# Designing a minibinder against a Parabacteroides core-binding domain protein

The target was a core-binding (CB) domain-containing protein from Parabacteroides.

Target sequence: MRNKDFCILMLEQEKQKRSNGDESTADLYRATRNHFATFVRERGKSGLLGDVTQDVVQEFIRYLKGKKLRVNSVNSYISNLRAMYNRACRGWKGRPEERPFEGMQLQR

Starting binder sequence: MSEEELKEFLEELGELTEKYAEYKKNGEELSEDFTEEDLERYDDFSDEFFVMYAEFDPDDNPAVQKGYEALQAV

Predicted structure:
Amino acid sequence: MRNKDFCILMLEQEKQKRSNGDESTADLYRATRNHFATFVRERGKSGLLGDVTQDVVQEFIRYLKGKKLRVNSVNSYISNLRAMYNRACRGWKGRPEERPFEGMQLQR
Amino acid sequence: MSEEELKEFLEELGELTEKYAEYKKNGEELSEDFTEEDLERYDDFSDEFFVMYAEFDPDDNPAVQKGYEALQAV
């Protein structure tokens, strides 16, 4: 079953990177996952992979901007979320038609 | 990472990113031109870039900024 909680899928990717010795990459995955998990909990989102819509991504971007993070940090978290989302969706026949990161605008 | 190593890294990332863009346009199907190994290598290079980019001062290196813009286009 591919429509699992996105944070669980991100944790699986994080564990794989850490087990391979890619500690800096695993730390980035963990930070991205932690930010997204907090956002989902605070905003009452589903968190399921298939429920990550364009609106959810835009809300998450606004959420991160409100946290007084550096611009490059926000951009890296969003880019990393996109990458982990794309990896999680690879080969999933039940994937929704919406492409939540299409047309995304990041600062700079 | 040395200046020479950074240049080589960004050149290979650029090549991988172009192939990844074609892979996405072609329905995310692996091919002789973009294998599973290439996809894994793209993922690894992209990850390393964003680890570096998160700590990067935006004004410090035009080549890094161009790499970021290329990765955003895919």
């Amino acid at each position: 079953m591919r429509n699992k909680d996105f944070c669980i899928l991100m944790l699986e990717q994080e564990k794989q990177k850490r087990s391979n010795g890619d500690e800096s990459t695993a730390d980035l995955y963990r930070a991205t996952r932690n930010h997204f998990a907090t956002f989902v909990r605070e905003r009452g989102k589903s968190g399921l992979l298939g429920d990550v819509t364009q609106d959810v991504v835009q809300e998450f971007i606004r959420y991160l901007k409100g946290k007084k993070l550096r611009v490059n940090s926000v951009n890296s978290y969003i880019s990393n979320l996109r990458a982990m989302y794309n990896r999680a969706c690879r080969g999933w026949k039940g994937r929704p038609e919406e492409r939540p990161f299409e047309g995304m605008q990041l600062q700079r | 990472m040395s200046e020479e190593e950074l240049k080589e890294f960004l050149e290979e990332l650029g090549e991988l990113t172009e192939k990844y863009a074609e892979y996405k346009k072609n329905g995310e199907e692996l091919s002789e031109d973009f294998t599973e190994e290439d996809l894994e290598r793209y993922d690894d290079f992209s990850d390393e870039f964003f680890v570096m980019y998160a700590e990067f001062d935006p004004d410090d290196n035009p080549a890094v900024q161009k790499g970021y813009e290329a990765l955003q286009a895919v």

All structures and binding effects described here came from computational prediction, not from measurement.

## Mutant 1: F50L

In our computational screen, F50L was predicted to strengthen binding. On binder helix 2, F50 had rested against target S76 and S79. Leucine kept the backbone hydrogen bond to S76 and also reached target N80, while binder Y68 shifted its hydrogen bonding to target S79 and the N75 backbone. A smaller, branched side chain probably fitted this surface better. This mutant became the parent sequence.

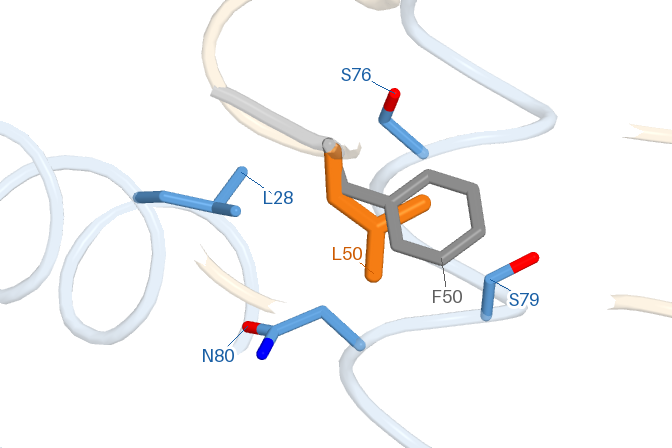
F50L, with the old side chain gray, the new one orange, and target L28, S76, S79 and N80 blue. Dashes in these pictures mark polar contacts in a single prediction; a bond that most other predictions lack is treated as absent in the text.

## Mutant 2: D44N

Placed in the parent sequence, D44N seemed unfavorable to predicted binding. On helix 2, D44 had formed a salt bridge with target K17. Neutral asparagine offered only a hydrogen bond, suggesting that the charge mattered. D44 was retained.

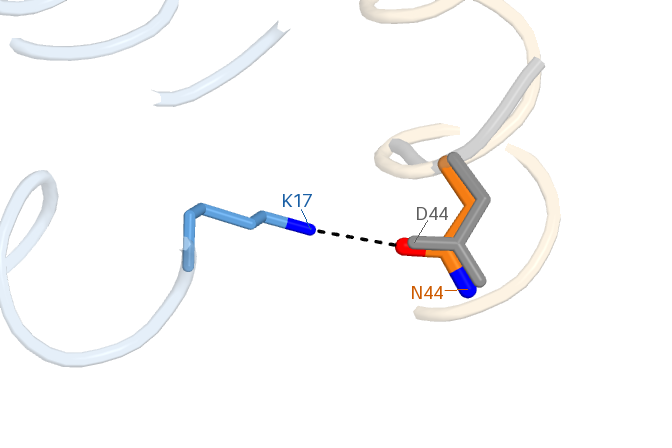
D44N beside target K17.

## Mutant 3: Y53L

Y53L made the binder's modelled hold on the target far looser. Y53, on helix 2, had lain against target N72 and hydrogen-bonded to it through both side chain and backbone. Leucine, lacking the ring and hydroxyl, merely grazed target N72, N75 and S76, and was discarded.

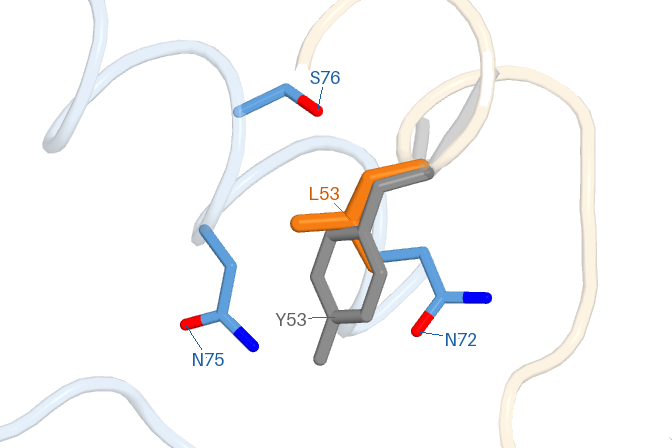
Y53L with target N72, N75 and S76.

## Mutant 4: Y68N

Y68N was predicted to weaken binding. From helix 3, Y68 had leaned on target N75 and L106 and hydrogen-bonded to S79 and the N75 backbone. Asparagine made no lasting contact, presumably because it was too short, and the tyrosine stayed.

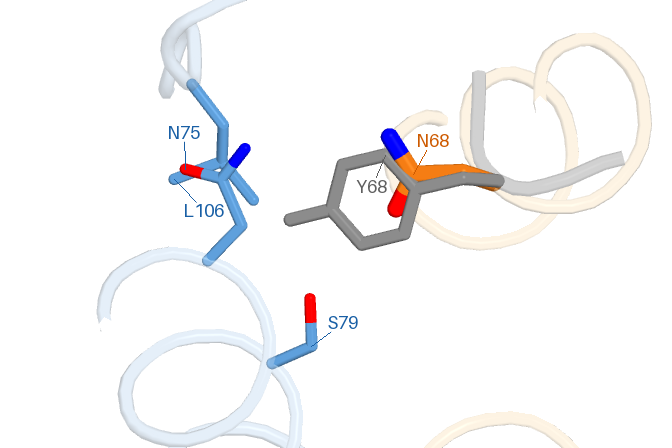
Y68N with target N75, S79 and L106.

## Mutant 5: D47Y+P58S

D47Y+P58S appeared highly unfavorable to computed binding. On helix 2, D47 had formed salt bridges with target K17 and R87, sat against T25 and Y29, and hydrogen-bonded to Y29. Binder loop residue P58 had touched target N72. The mutant could not be placed reliably on the target and was dropped. Losing the carboxylate was a plausible cause, but neither substitution was tested alone.

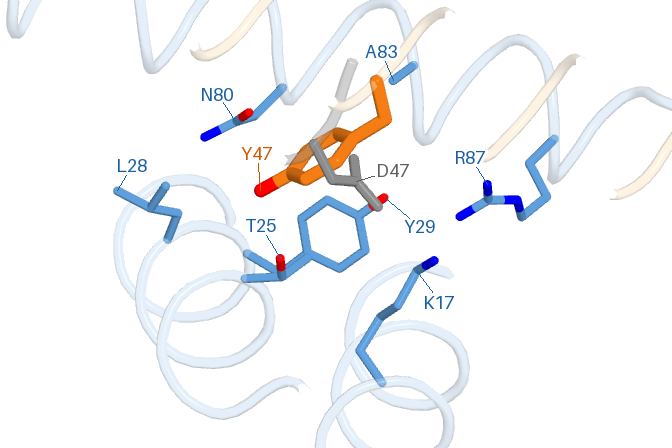
D47Y among target residues including K17, T25, Y29 and R87.

## Mutant 6: E37A+E69D

With E37A+E69D, the predicted hold was tighter. Position 37, on helix 2, had no steady target contact before or after. On helix 3, the shorter D69 kept the salt bridge that E69 had made with target R108. These contacts did not explain the gain, and neither substitution could be credited separately. Both entered the parent sequence.

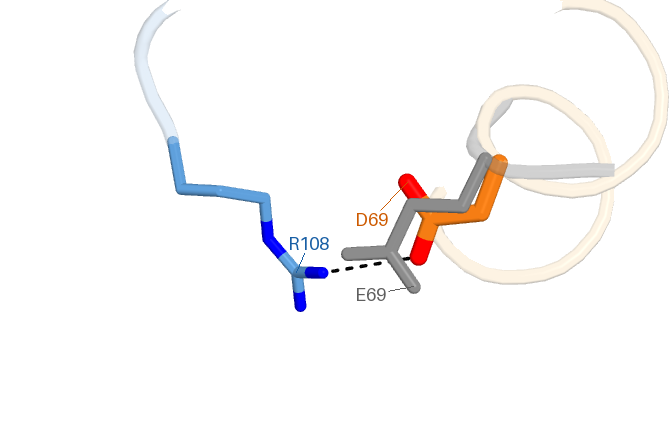
E69D beside target R108.

## Mutant 7: A54K

In the screen, A54K was predicted to leave binding about unchanged. On helix 2, A54 had made backbone hydrogen bonds to target S73 and S76. Lysine exchanged the S73 bond for one to target R70 and lay along S73, S76 and Y77. Gains and losses may have cancelled, and alanine was kept.

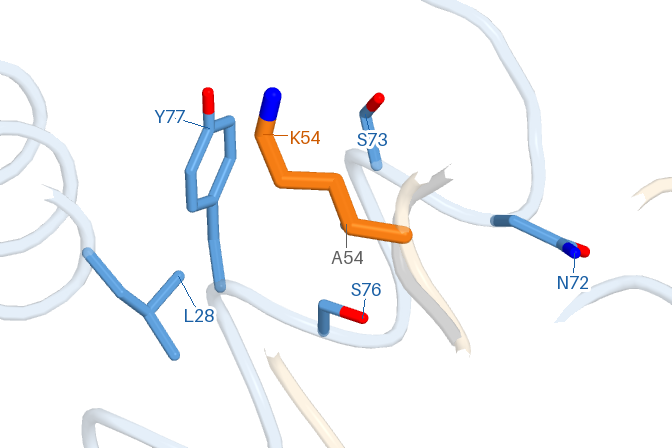
A54K with target L28, N72, S73, S76 and Y77.

## Mutant 8: V51A+Y53L

In the parent sequence, V51A+Y53L seemed very unfavorable to predicted binding. On helix 2, V51 had contacted target S24 and L28, whereas alanine reached only S24. L53 again lost the hydrogen bonds to target N72, and bonding by binder A54 and Y68 was disturbed. Since Y53L alone had been very damaging, the cost of V51A remained unclear. Neither was kept.

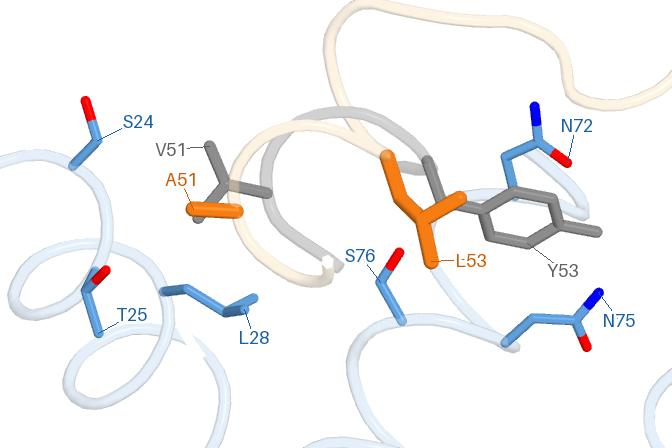
V51A+Y53L with target residues including S24, L28, N72 and S76.

## Mutant 9: K24Q

K24Q loosened the modelled hold. At this helix 1 position, lysine and glutamine both only brushed target N86, so the contacts offered no explanation. The parent sequence was unchanged.

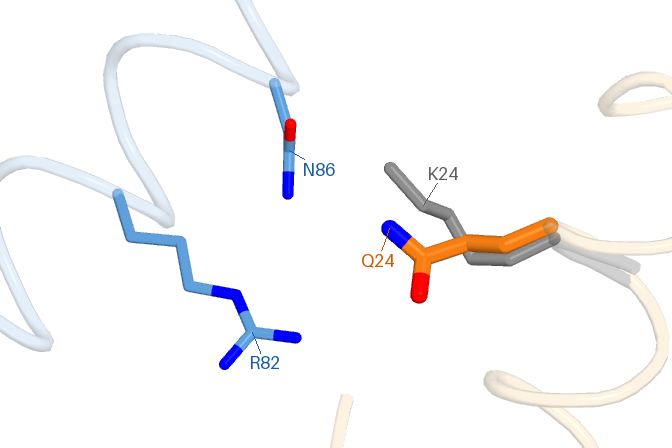
K24Q near target R82 and N86.

## Mutant 10: L50Y

L50Y was predicted to weaken binding. Leucine had nestled against target S76, S79 and N80, but tyrosine packed against S79 alone. Binder Y53 lost a hydrogen bond to target N72, and binder Y68 lost those to target N75 and S79. As with phenylalanine, an aromatic ring seemed to fit less well, so leucine stayed.

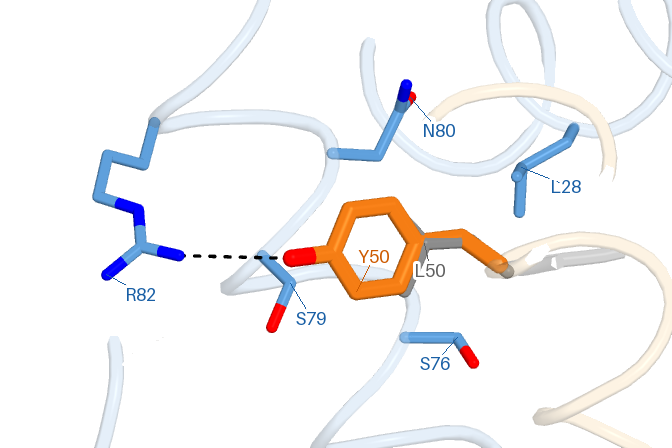
L50Y with target L28, S76, S79, N80 and R82.

## Mutant 11: D47F+D69R

D47F+D69R looked strongly unfavorable to computed binding. The pair removed the acidic partners of target K17, R87 and R108, and no dependable bound arrangement emerged. Poorer charge complementarity was a likely reason, although the two effects could not be separated. Both aspartates were retained.

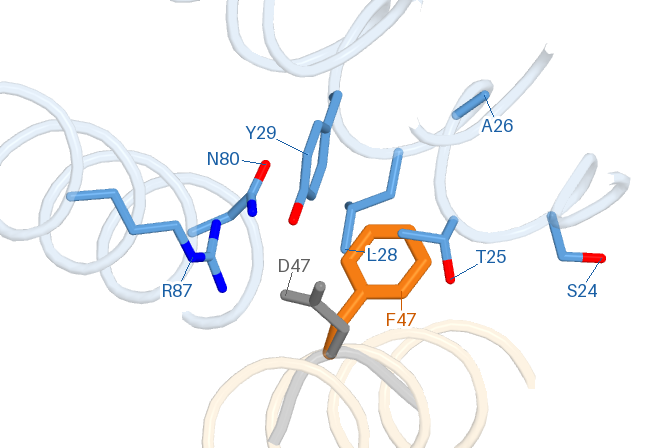
D47F laid onto the parent's pose, with target residues including T25, Y29 and R87.

## Mutant 12: Y53W

Y53W left the predicted hold far looser. Tryptophan preserved the packing and backbone hydrogen bond with target N72 but lost tyrosine's side-chain bond. Binder Y68 also lost its hydrogen bonds to target N75 and S79 and its contact with L106. Together with Y53L, this suggested that the site needed tyrosine's shape and hydroxyl, and Y53 remained.

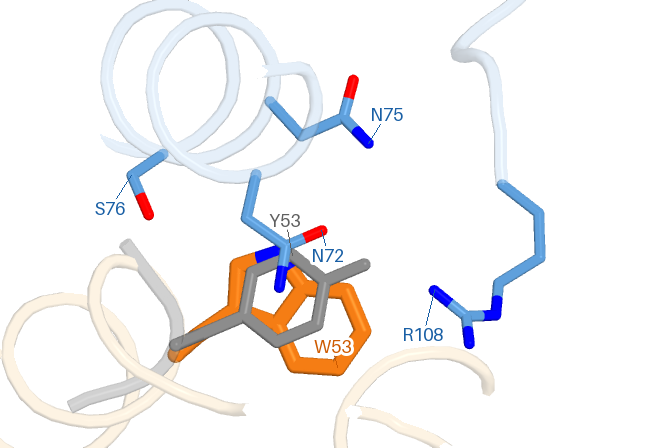
Y53W with target N72, N75, S76 and R108.

## Mutant 13: Q65R

Our screen predicted that Q65R would weaken binding greatly. On helix 3, Q65 had only skimmed target R108. Arginine pressed against that residue, bringing two positive charges together, and binder A54 lost its backbone bonds to target S73 and S76. Repulsion probably unsettled the interface, and the mutant was set aside.

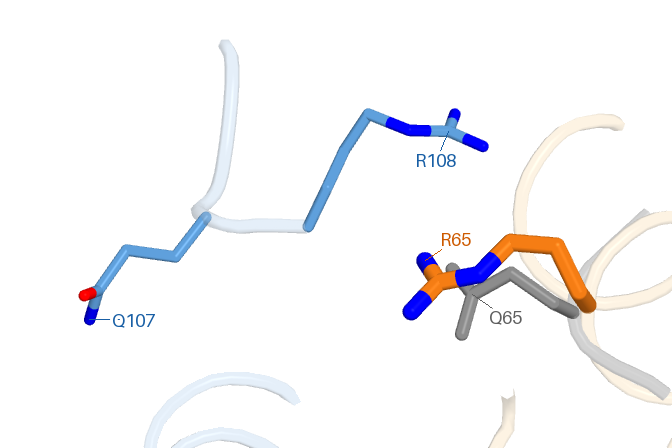
Q65R beside target Q107 and R108.

## Mutant 14: K24M

Placed in the parent sequence, K24M seemed favorable to predicted binding. Like lysine, methionine scarcely met target N86, leaving the gain unexplained by contacts. Charge removal alone could not account for it, because neutral glutamine had fared worse. K24M was carried forward.

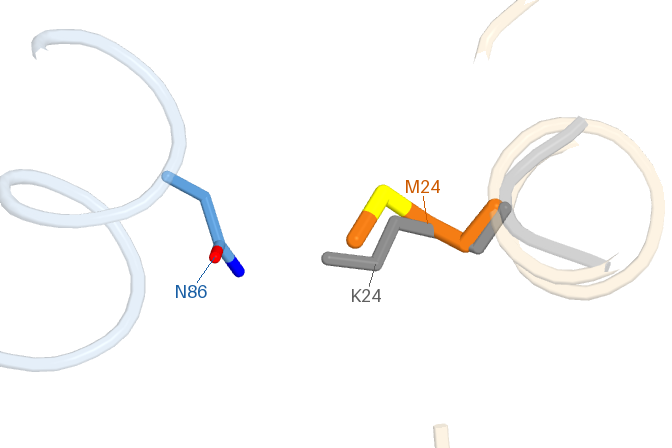
K24M near target N86.

## Mutant 15: A54K+F56N

With A54K+F56N, the modelled hold was much looser. K54 repeated its earlier contacts, and binder loop residue N56 kept a backbone bond to target N72 while adding one to R70. Binder Y53 gained a bond to target N75, but binder L50 stopped packing against target S76. Because A54K had been neutral in an earlier parent, suspicion fell on F56N or the combination. Neither was adopted.

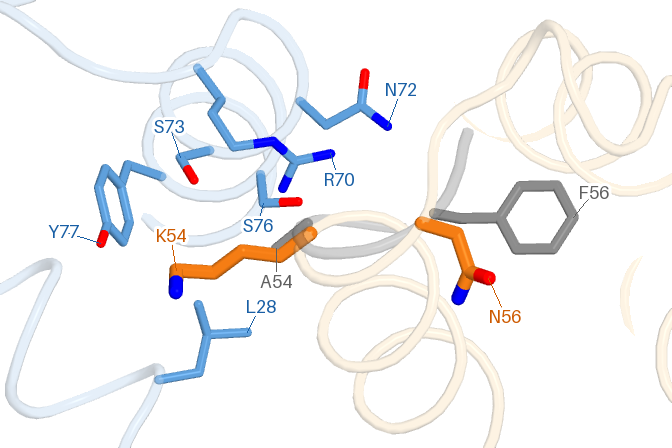
A54K+F56N with target residues including R70, N72, S73 and S76.

## Mutant 16: A54K+Q72M

A54K+Q72M was predicted to weaken binding. On helix 3, Q72 had hydrogen-bonded to target S79. Methionine traded that bond for packing against target S79, R82, M104 and L106, keeping the backbone bond to R82. K54 behaved as before, and binder L50 again lost its packing with target S76. The added packing may not have repaid the lost polar bond, though Q72M was never tested alone. The pair was dropped.

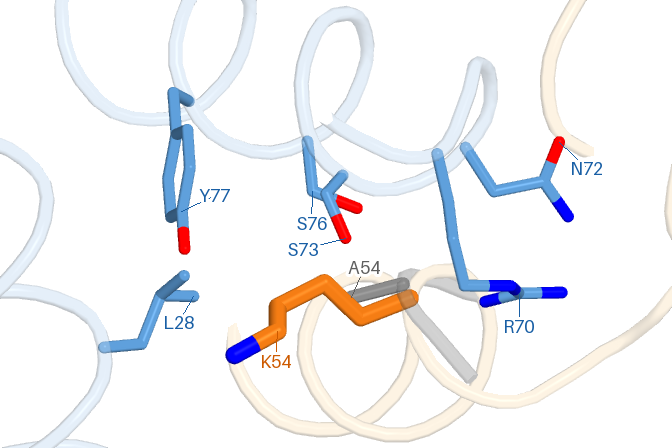
A54K with target residues including R70, S73, S76 and Y77.

## Mutant 17: A54Y

A54Y appeared highly unfavorable to computed binding. Tyrosine contacted target L28, S73, S76 and Y77 and hydrogen-bonded to Y77, while binder V51 and Y53 gained contacts too. However, alanine's backbone bonds to target S73 and S76 vanished, as did binder L50's contacts with S76. The bulky ring may have wedged the helices apart. Alanine stayed.

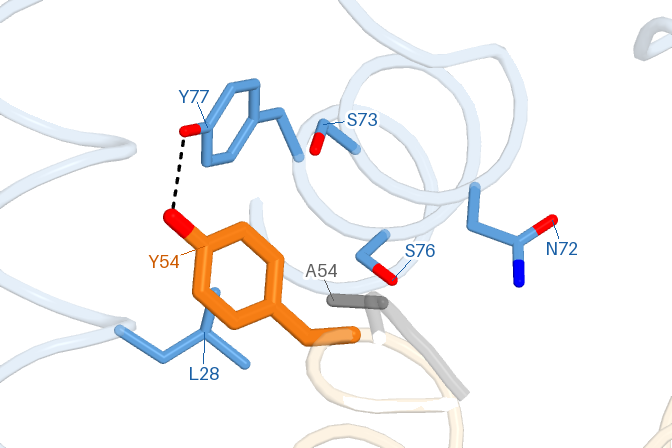
A54Y with target L28, N72, S73, S76 and Y77.

## Mutant 18: V74A

After V74A, the predicted hold was neither appreciably tighter nor looser. At the binder's C-terminus, both side chains merely grazed target R82. Binder D43 and P58 lost packing against target R87 and N72, respectively, without evident cost. Valine was kept.

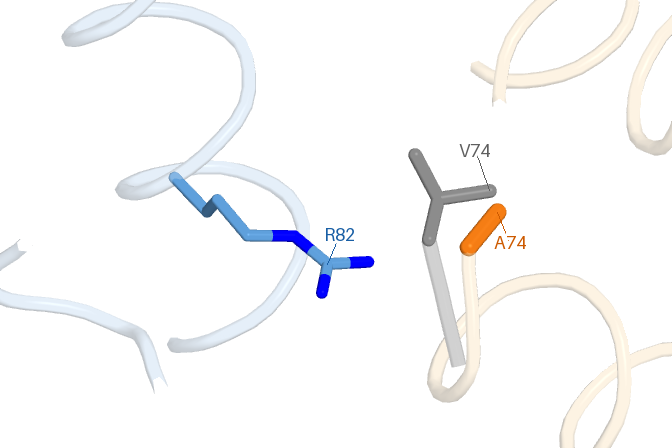
V74A near target R82.

## What the predictions favored

The best design was mutant 14, carrying K24M+E37A+F50L+E69D. It had a confidently modelled interface and was predicted to bind far better than the starting design.

Final binder sequence: MSEEELKEFLEELGELTEKYAEYMKNGEELSEDFTEADLERYDDFSDEFLVMYAEFDPDDNPAVQKGYDALQAV

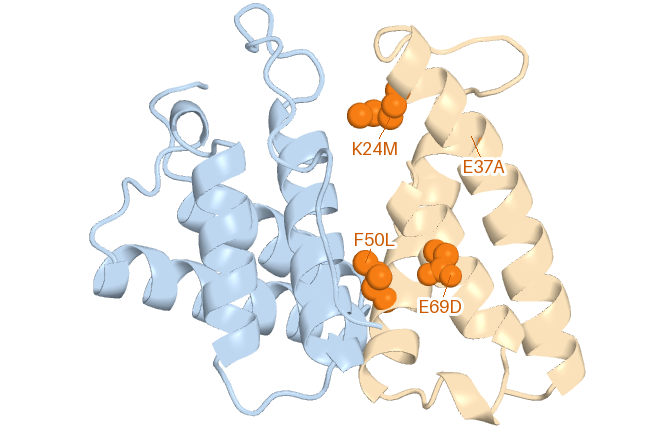
The final complex, with the target pale blue, the binder pale orange, and side chains that differ from the start as orange spheres.

The predictions favored acidic binder residues opposite the target's basic ones: D43 with R87 and R90, D44 with K17, D47 with K17 and R87, D69 with R108, and E28 with R95. Only at position 44 was loss of the charge tested in isolation.

Along the target helix from N72 to N80, they favored leucine at binder position 50, hydrogen-bonding tyrosines at 53 and 68, and alanine at 54, where lysine alone was tolerated. Paired substitutions gave weaker support for keeping binder F56 and Q72. Methionine was preferred at binder position 24, for reasons the contacts did not reveal.

The changes to avoid were removing the acids facing target K17 and R87, placing positive charge beside target R108, replacing either of those tyrosines, and putting an aromatic ring at binder position 50 or tyrosine at 54. Extra contacts brought no predicted benefit when they came at the expense of the close backbone bonding to target S73 and S76.